The binder covers a patch of strands and adjoining loops on a PilZ domain-containing protein from Acidobacteriota, where exposed backbone and nonpolar side chains lie beside charged ones. Every structure and outcome described here is computed, and none has been measured.

Target: MMKPDSEGGHFTTERRHNDRKKLIVDVRFEGGDATGIANTRDIGSGGFYMTTTAELTTGMPLVAKLTLGGRELRLDGVVAYTDPGHGVGVRFKDISDEDLNFLESALDLDA

Starting nanobody: DVQLVESGGGLVQAGGSLRLSCAASGFTFSDSHMYWGRQAPGKGREWVSFINPGGDKTAYASSVKGRFTISRDNAKNTLYLQMNNLKPEDTALYYCAKDNLSGTRYKFSWGQGTQVTVSS

Predicted complex (target, then binder):
């Protein structure tokens, strides 16, 4: 019963409830005419939220380079929603099984 | 029920032009974000271009910016890609795509693709 899936710092994961971790990860991104560097607020198997003032549009394709576990991971995504002045939510698009397995493993590393 | 049918591919010399079309059915085209993607031999699929429902917001991959133009005709449920100044590295299977309206994070609906081959 003692699977603390909600309270243990950075590595609380729930594969079926909430697969988002509040983890700061450096992101290099390209979306539309915008390129930049940002930090995630949270990240999970389906995507991430990053803090940025870049002008991005919902639906816009985005390439993200994330550094996790000492490895750079290049993922395709789309802008799922914008929060003007604060950041944007990004959904991963067509993520490969290999990249997904690595991402899930890296997000569980400190557990 | 979603159907996306690409056409207009072919063999063309470097420096030439092609116009791709994508006929869409089975969804409300005028409400959808639309995309072109491509897959070159031995490479993964990459996005090429994006257009919003109203047609007033577009985006392009850096490798095609200034050469390719995405457009849509909502009255005809058709998406277009005008490709100018084609290069051998543009050789790929080109796909039309839409995001799922249900919010699925892992899936787009893709067409079967149309082959573009650019010779030197």
């Amino acid at each position: 019963m003692m699977k603390p899936d909600s309270e243990g710092g950075h590595f609380t994961t729930e594969r079926r409830h909430n697969d988002r971790k509040k983890l700061i990860v450096d992101v290099r991104f390209e979306g539309g005419d915008a390129t930049g560097i940002a930090n995630t607020r949270d990240i999970g198997s389906g995507g991430f939220y990053m803090t940025t003032t870049a002008e991005l549009t919902t639906g816009m394709p985005l390439v993200a380079k994330l550094t996790l576990g000492g490895r750079e991971l290049r993922l395709d995504g789309v802008v799922a929603y914008t929060d003007p002045g604060h950041g944007v939510g990004v959904r991963f698009k067509d993520i490969s099984d290999e990249d997904l397995n690595f991402l899930e493993s890296a997000l569980d590393l400190d557990a | 029920d979603v159907q996306l049918v690409e056409s207009g591919g072919g063999l063309v010399q470097a420096g030439g032009s092609l116009r791709l079309s994508c006929a869409a059915s089975g969804f409300t085209f005028s409400d959808s974000h639309m995309y072109w993607g491509r897959q070159a031999p031995g490479k993964g699929r990459e996005w090429v271009s994006f257009i919003n429902p109203g047609g007033d917001k577009t985006a392009y991959a850096s490798s095609v910016k200034g050469r390719f133009t995405i457009s849509r005709d909502n009255a005809k449920n058709t998406l277009y890609l005008q490709m100018n100044n084609l290069k051998p590295e543009d050789t790929a299977l080109y796909y039309c795509a839409k995001d799922n309206l249900s919010g699925t994070r892992y899936k787009f609906s893709w067409g079967q693709g149309t082959q573009v081959t650019v010779s030197s």

Residues are numbered sequentially along each chain, not by an antibody scheme. At the start, the binder's His33, Tyr35, Trp47, Phe50 and Ala59 gather around the target's Gly59, Met60 and Pro61, while framework Lys65 forms a salt bridge with target Asp33. In CDR3, Arg105 lies against target Gly46, and Phe108 against target Val78 and Lys93. Each variant is made from the best design so far, the parent, and compared with it.

Y35N/T104P is predicted to make the binder much less sticky toward the target. Tyr35 in CDR1 rests on target Gly59 and Pro61 and hydrogen-bonds to the Gly59 backbone, whereas Thr104 in CDR3 only grazes target Arg91. The variant cannot be placed reliably. Asparagine may be too short to replace tyrosine, and proline may distort the loop, but the effects cannot be separated.

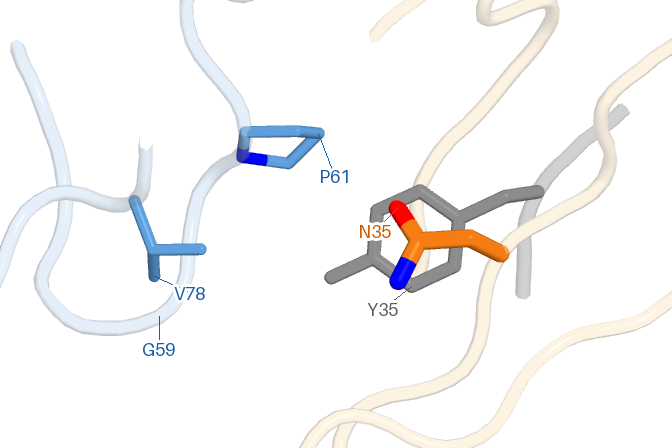
Y35N is shown with the old side chain gray, the new one orange, and target Gly59, Pro61 and Val78 blue. Each close-up shows one of several predicted models, with close polar atoms joined by dashes; the text goes by what most predictions agree on, which may be fewer bonds.

Given F50I/G103H, predicted binding drops sharply, and no dependable pose emerges. Phe50 in CDR2 lies across target Gly59, Met60 and Pro61, which isoleucine may cover less well. Binder Gly103 just brushes target Arg91, and a histidine there could crowd the loop.

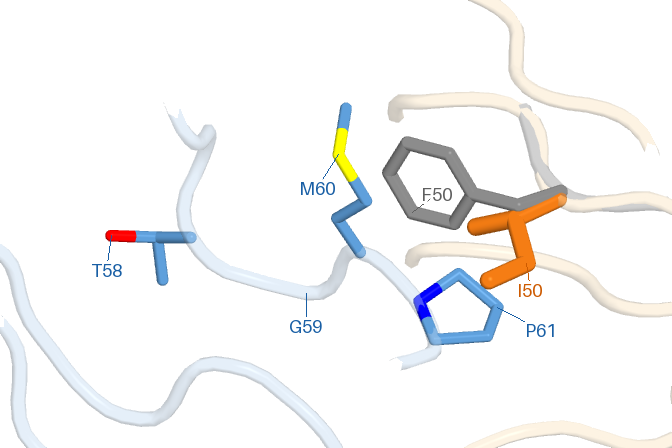
F50I is overlaid on the parent's pose beside target Gly59, Met60 and Pro61.

S102V/T104M is expected to improve binding greatly, and this variant becomes the parent. Binder position 102 makes no lasting target contact with either side chain, but Met104 now hydrogen-bonds through its backbone to target Arg91. Nearby, binder Leu101 settles against Arg91, while binder Arg105 gains a hydrogen bond to the backbone of target Ser45 and touches target Phe92. Gains through backbone and neighbours suggest a better-seated CDR3, though neither change can take sole credit.

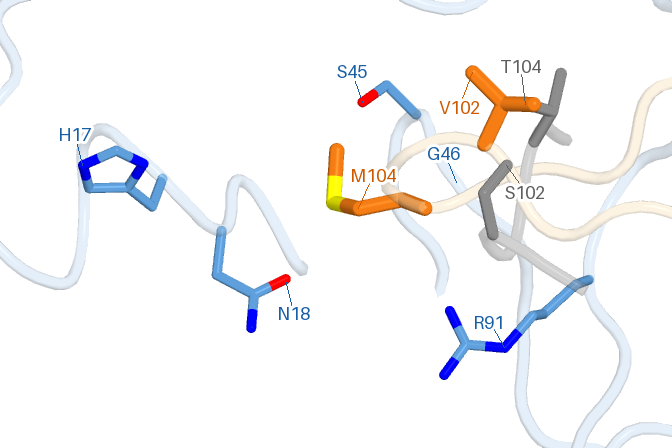
S102V/T104M is shown near target Ser45, Gly46 and Arg91, with the old binder laid onto the new pose.

With M104F, the binder is expected to bind far less tightly. Phe104 only skims target Glu14, and the backbone bond to target Arg91 is gone. Binder Leu101 also leaves Arg91, and binder Lys65 loses its packing against target Asp33. A rigid ring probably fits this loop less easily than flexible methionine.

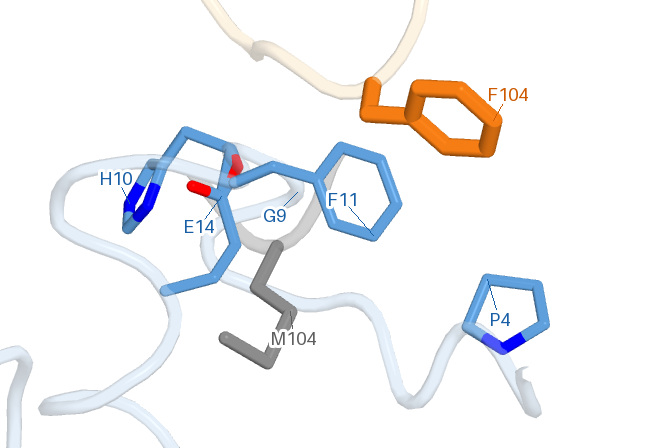
M104F is shown near target Phe11 and Glu14, with the old binder laid onto the new pose.

In silico, F108W should lower affinity. The parent's Phe108 touches target Val78 and Lys93 and bonds through its backbone to target Asp94. Tryptophan touches all three but lacks that bond. The binder also loses the contacts of Leu101 and Met104 with target Arg91, and a hydrogen bond from His33 to the backbone of target Thr58. The larger ring may push the surfaces apart.

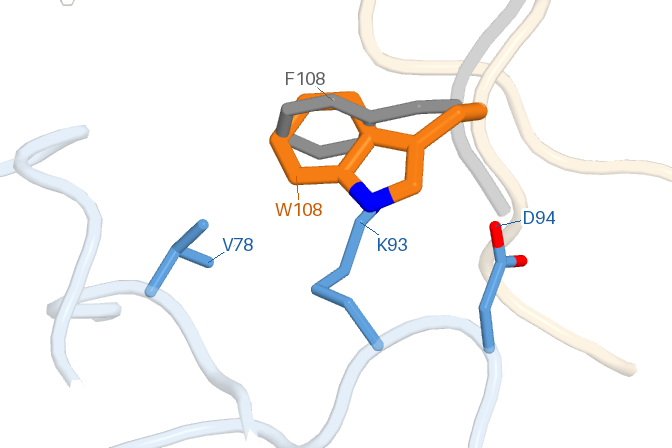
F108W is shown with target Val78, Lys93 and Asp94.

Y35S/F108Q is predicted to underperform the parent by a wide margin. It removes the binder's Tyr35 ring from target Gly59 and Pro61, and its Phe108 ring from target Val78 and Lys93. With no trustworthy pose, the contacts cannot say which loss matters.

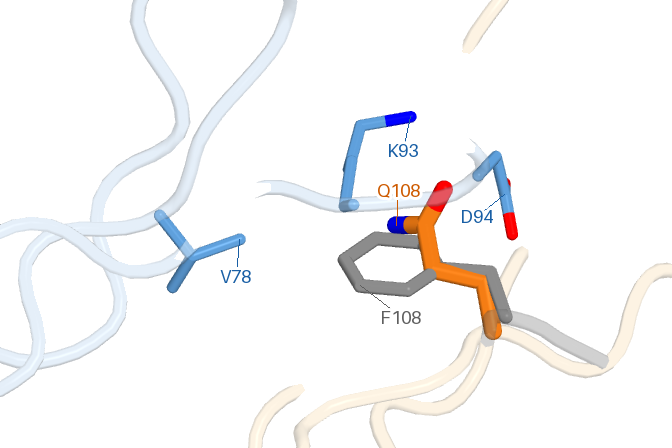
F108Q is overlaid on the parent's pose beside target Val78, Lys93 and Asp94.

F108T renders the modelled binder much stickier, and it joins S102V/T104M in the parent. Threonine gives up the ring's packing, keeps the backbone bond to target Asp94 and adds a side-chain hydrogen bond to it. Binder Asp99 now lies against target Val78 and forms a salt bridge with target Lys93, while binder Tyr35 switches its hydrogen bond from target Gly59 to Lys93. A small hydroxyl side chain seems both to suit the aspartate and to let polar partners reach the lysine.

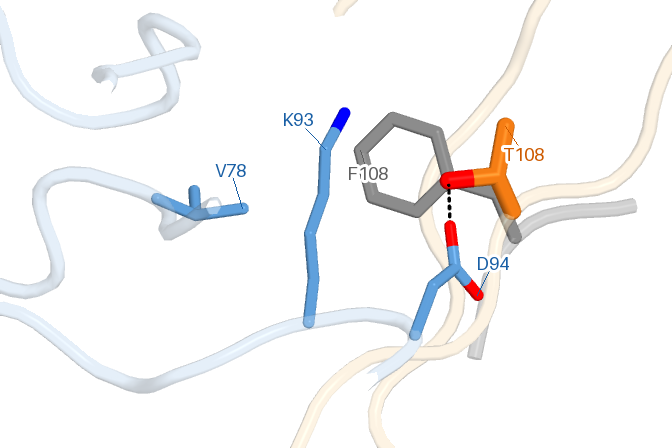
F108T is shown with target Val78, Lys93 and Asp94.

Given M104G/Y106V, computed binding drops. The parent's Tyr106 lies against target Val78, Arg91 and Lys93 and pairs backbone to backbone with target Phe92 and Asp94. Valine keeps these contacts except the Phe92 bond, and Gly104 loses the bond to Arg91. The binder shifts, gaining contact with target Met60 while its Arg105 slips off target Gly46 and Phe92. Either glycine's flexibility or valine's smaller size could loosen CDR3.

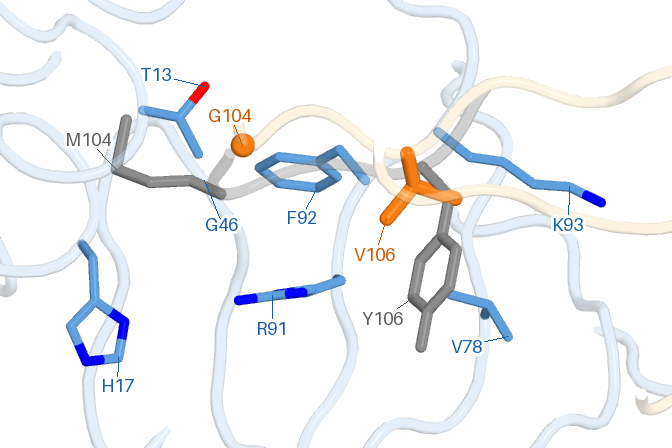
M104G/Y106V is shown with target Val78, Arg91, Phe92 and Lys93.

K107N/T108K is expected to weaken binding severely, leaving no reliable pose. Binder Lys107 only grazes target Asp94, whereas Thr108 hydrogen-bonds to it. Lysine at 108 might seem a natural partner for an aspartate, but it may be too long for the space threonine occupies. The change at 107 may also contribute.

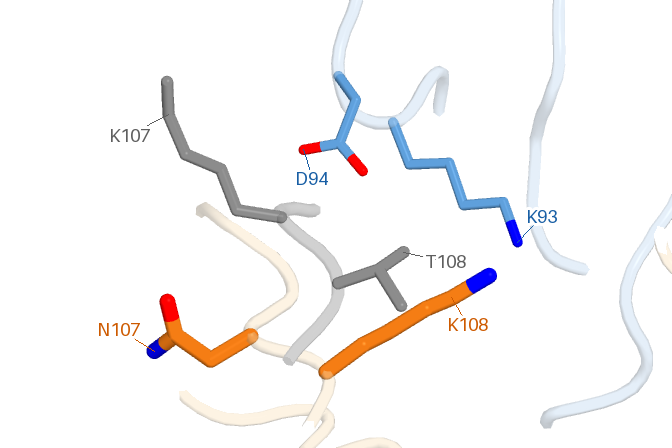
K107N/T108K is shown with target Lys93 and Asp94.

With H33N, the binder is expected to bind about as tightly, and the parent keeps His33. Asparagine still rests on target Gly59 but loses the hydrogen bond to the backbone of target Thr58, which suggests that this bond adds little.

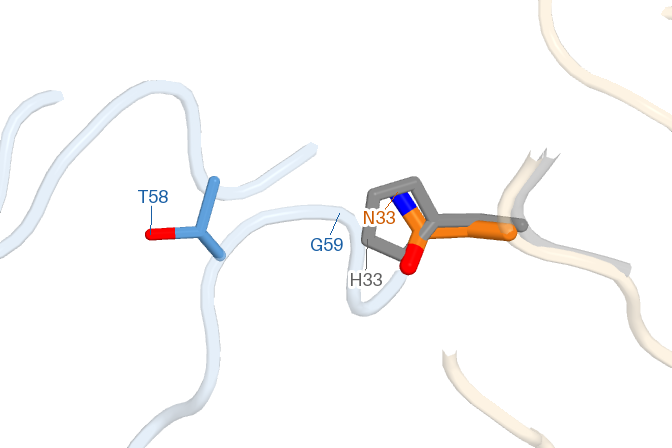
H33N is shown with target Thr58 and Gly59.

In silico, Y35L/F50S should lower affinity substantially. In the parent, Tyr35 touches target Pro61 and bonds to target Lys93, while Phe50 spans target Thr57, Gly59, Met60 and Pro61. The variant has no convincing pose. Leucine cannot supply the hydrogen bond and serine offers little nonpolar surface, so both changes plausibly weaken this patch.

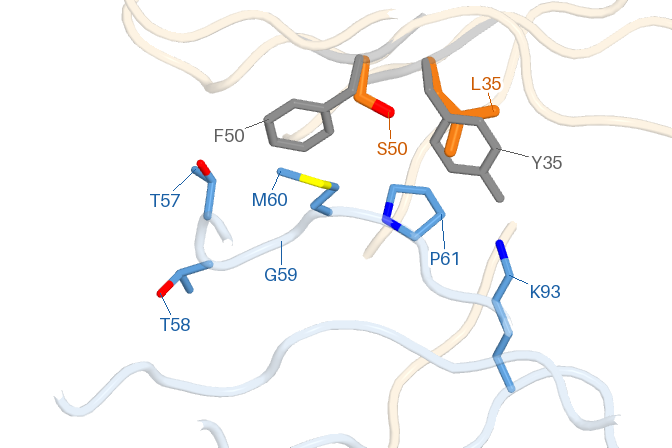
Y35L/F50S is overlaid on the parent's pose beside target Gly59, Met60, Pro61 and Lys93.

D99E/Y106I is predicted to underperform the parent. Glu99 keeps the salt bridge with target Lys93 but leaves target Val78, Ile106 retains the tyrosine's contacts, and both now touch target Phe11. Binder Tyr35 returns its hydrogen bond from Lys93 to target Gly59. So much is preserved that the contacts do not clearly explain the decline.

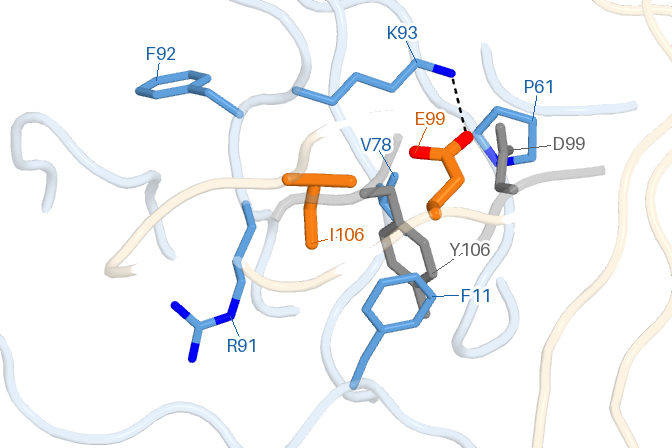
D99E/Y106I is shown with target Phe11, Val78, Arg91 and Lys93.

R105N makes the modelled binder far less sticky. Arg105 hydrogen-bonds to the backbone of target Ser45 and lies against target Gly46, Phe92 and the helix residue Leu100. Asparagine makes only glancing contacts in this region. It is polar too, but probably lacks the length to pack and bond at once.

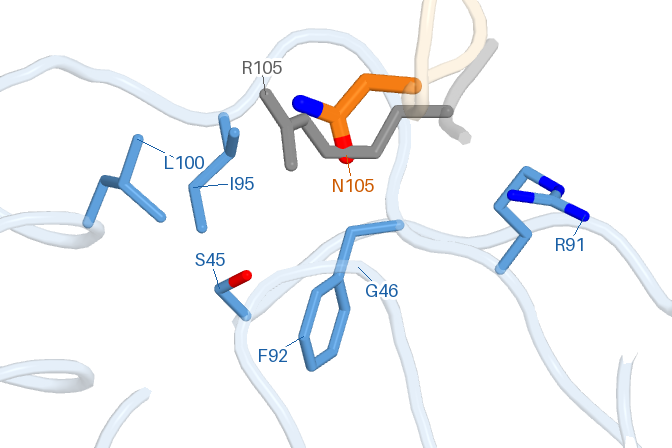
R105N is shown with target Ser45, Gly46, Phe92 and Leu100.

Given F50V/K57S, predicted binding stays roughly level, and the parent is retained. Val50 only brushes target Gly59 and Met60, and Ser57 loses the lysine's contact with target Thr57. Elsewhere in the binder, Arg105 gains a hydrogen bond to target Ser45, Tyr35 trades target Lys93 for Gly59, and Asp99 leaves target Val78. The ring at 50 thus appears dispensable here, despite its broad contact.

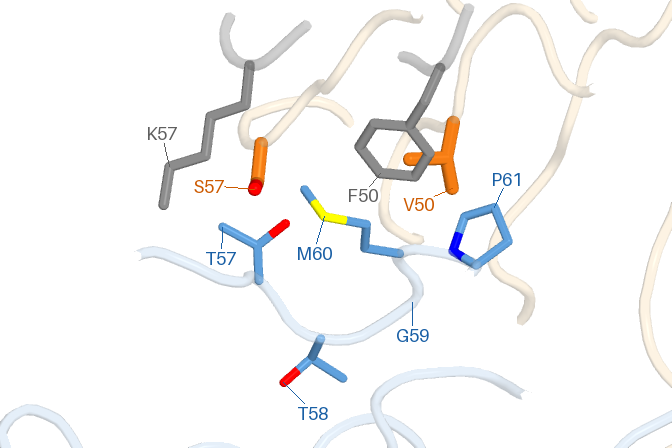
F50V/K57S is shown with target Thr57, Gly59, Met60 and Pro61.

R105L is expected to weaken binding. Leucine keeps contact with target Gly46 and Phe92 and exchanges target Leu100 for Ile95, but it loses the bond to the backbone of target Ser45. The penalty is milder than with asparagine, suggesting that nonpolar packing supplies part of arginine's value and its polar tip adds more.

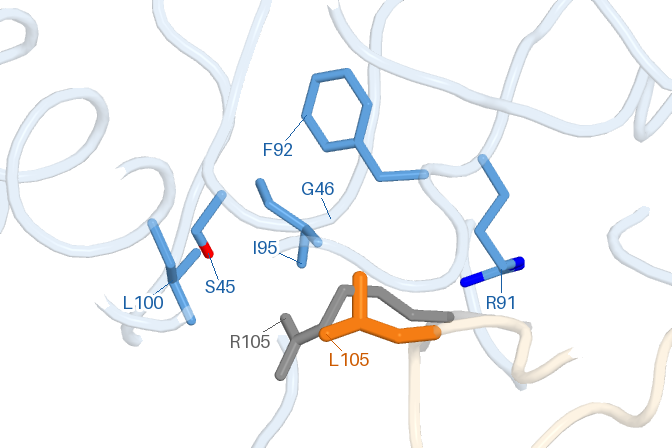
R105L is shown with target Ser45, Gly46, Phe92 and Ile95.

With F50V/K107N, the binder is expected to bind much less tightly, and its placement becomes uncertain. Valine at 50 is tolerated alongside K57S, whereas both variants carrying K107N fare badly. Suspicion therefore falls on the loss of binder Lys107, although that change is never tested alone and its faint contact with target Asp94 offers no explanation.

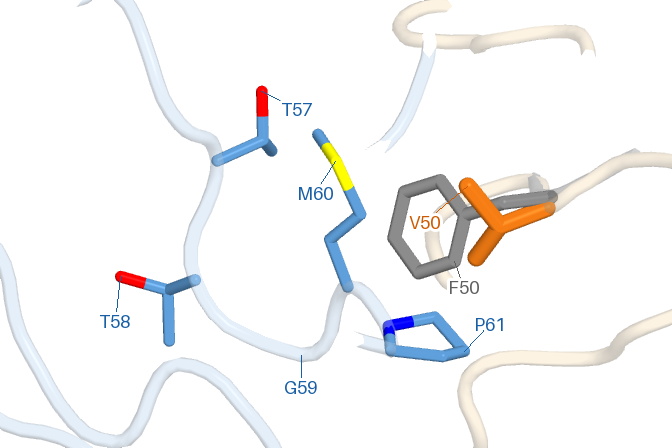
F50V is overlaid on the parent's pose beside target Thr57, Gly59, Met60 and Pro61.

In silico, L101I/Y106W should lower affinity. Ile101 loses leucine's contact with target Arg91. Trp106 keeps the tyrosine's packing but loses the backbone bond to target Phe92. The binder shifts, and its Arg105 gives up the bond to target Ser45 and the packing on target Gly46. Earlier branching at 101 or extra bulk at 106 may unseat the loop.

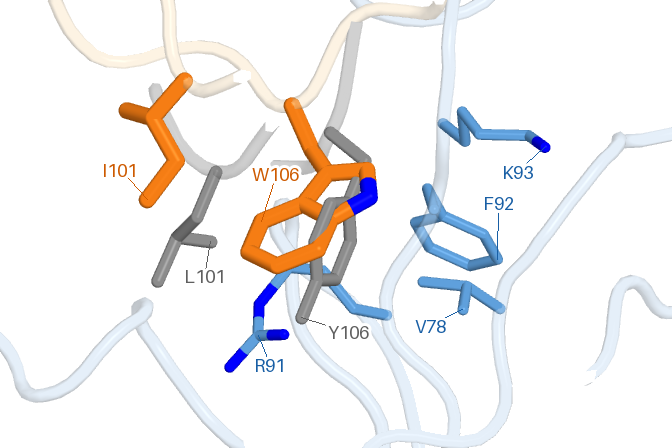
L101I/Y106W is shown with target Val78, Arg91, Phe92 and Lys93.

The best design overall carries S102V/T104M/F108T and is predicted to bind far better than the start, through a confidently modelled interface.

Final sequence: DVQLVESGGGLVQAGGSLRLSCAASGFTFSDSHMYWGRQAPGKGREWVSFINPGGDKTAYASSVKGRFTISRDNAKNTLYLQMNNLKPEDTALYYCAKDNLVGMRYKTSWGQGTQVTVSS

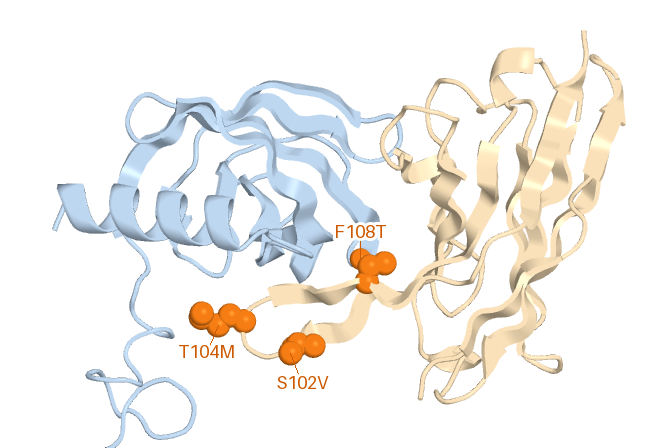
The final complex shows the target in pale blue and the binder in pale orange, with the S102V/T104M/F108T side chains as orange spheres.

The predictions favor a binder whose CDR3 lies closely along target Arg91 to Asp94. On the binder, this calls for a small hydroxyl side chain at 108 to meet target Asp94, aspartate at 99 to pair with target Lys93, and arginine at 105 to pack against target Phe92 while reaching the Ser45 backbone. Flexible methionine is favored at 104, in company with Val102. Leu101, Tyr106 and Lys107 are best retained, as is Tyr35, which links target Pro61 and Lys93, though the evidence for these comes only from paired changes. There is more latitude at binder positions 33, 50 and 57, where H33N and F50V/K57S are tolerated. The predictions disfavor a phenyl ring at 104, large rings at 108, shorter side chains at 105, and changes that disturb the loop's backbone hydrogen bonds to the target.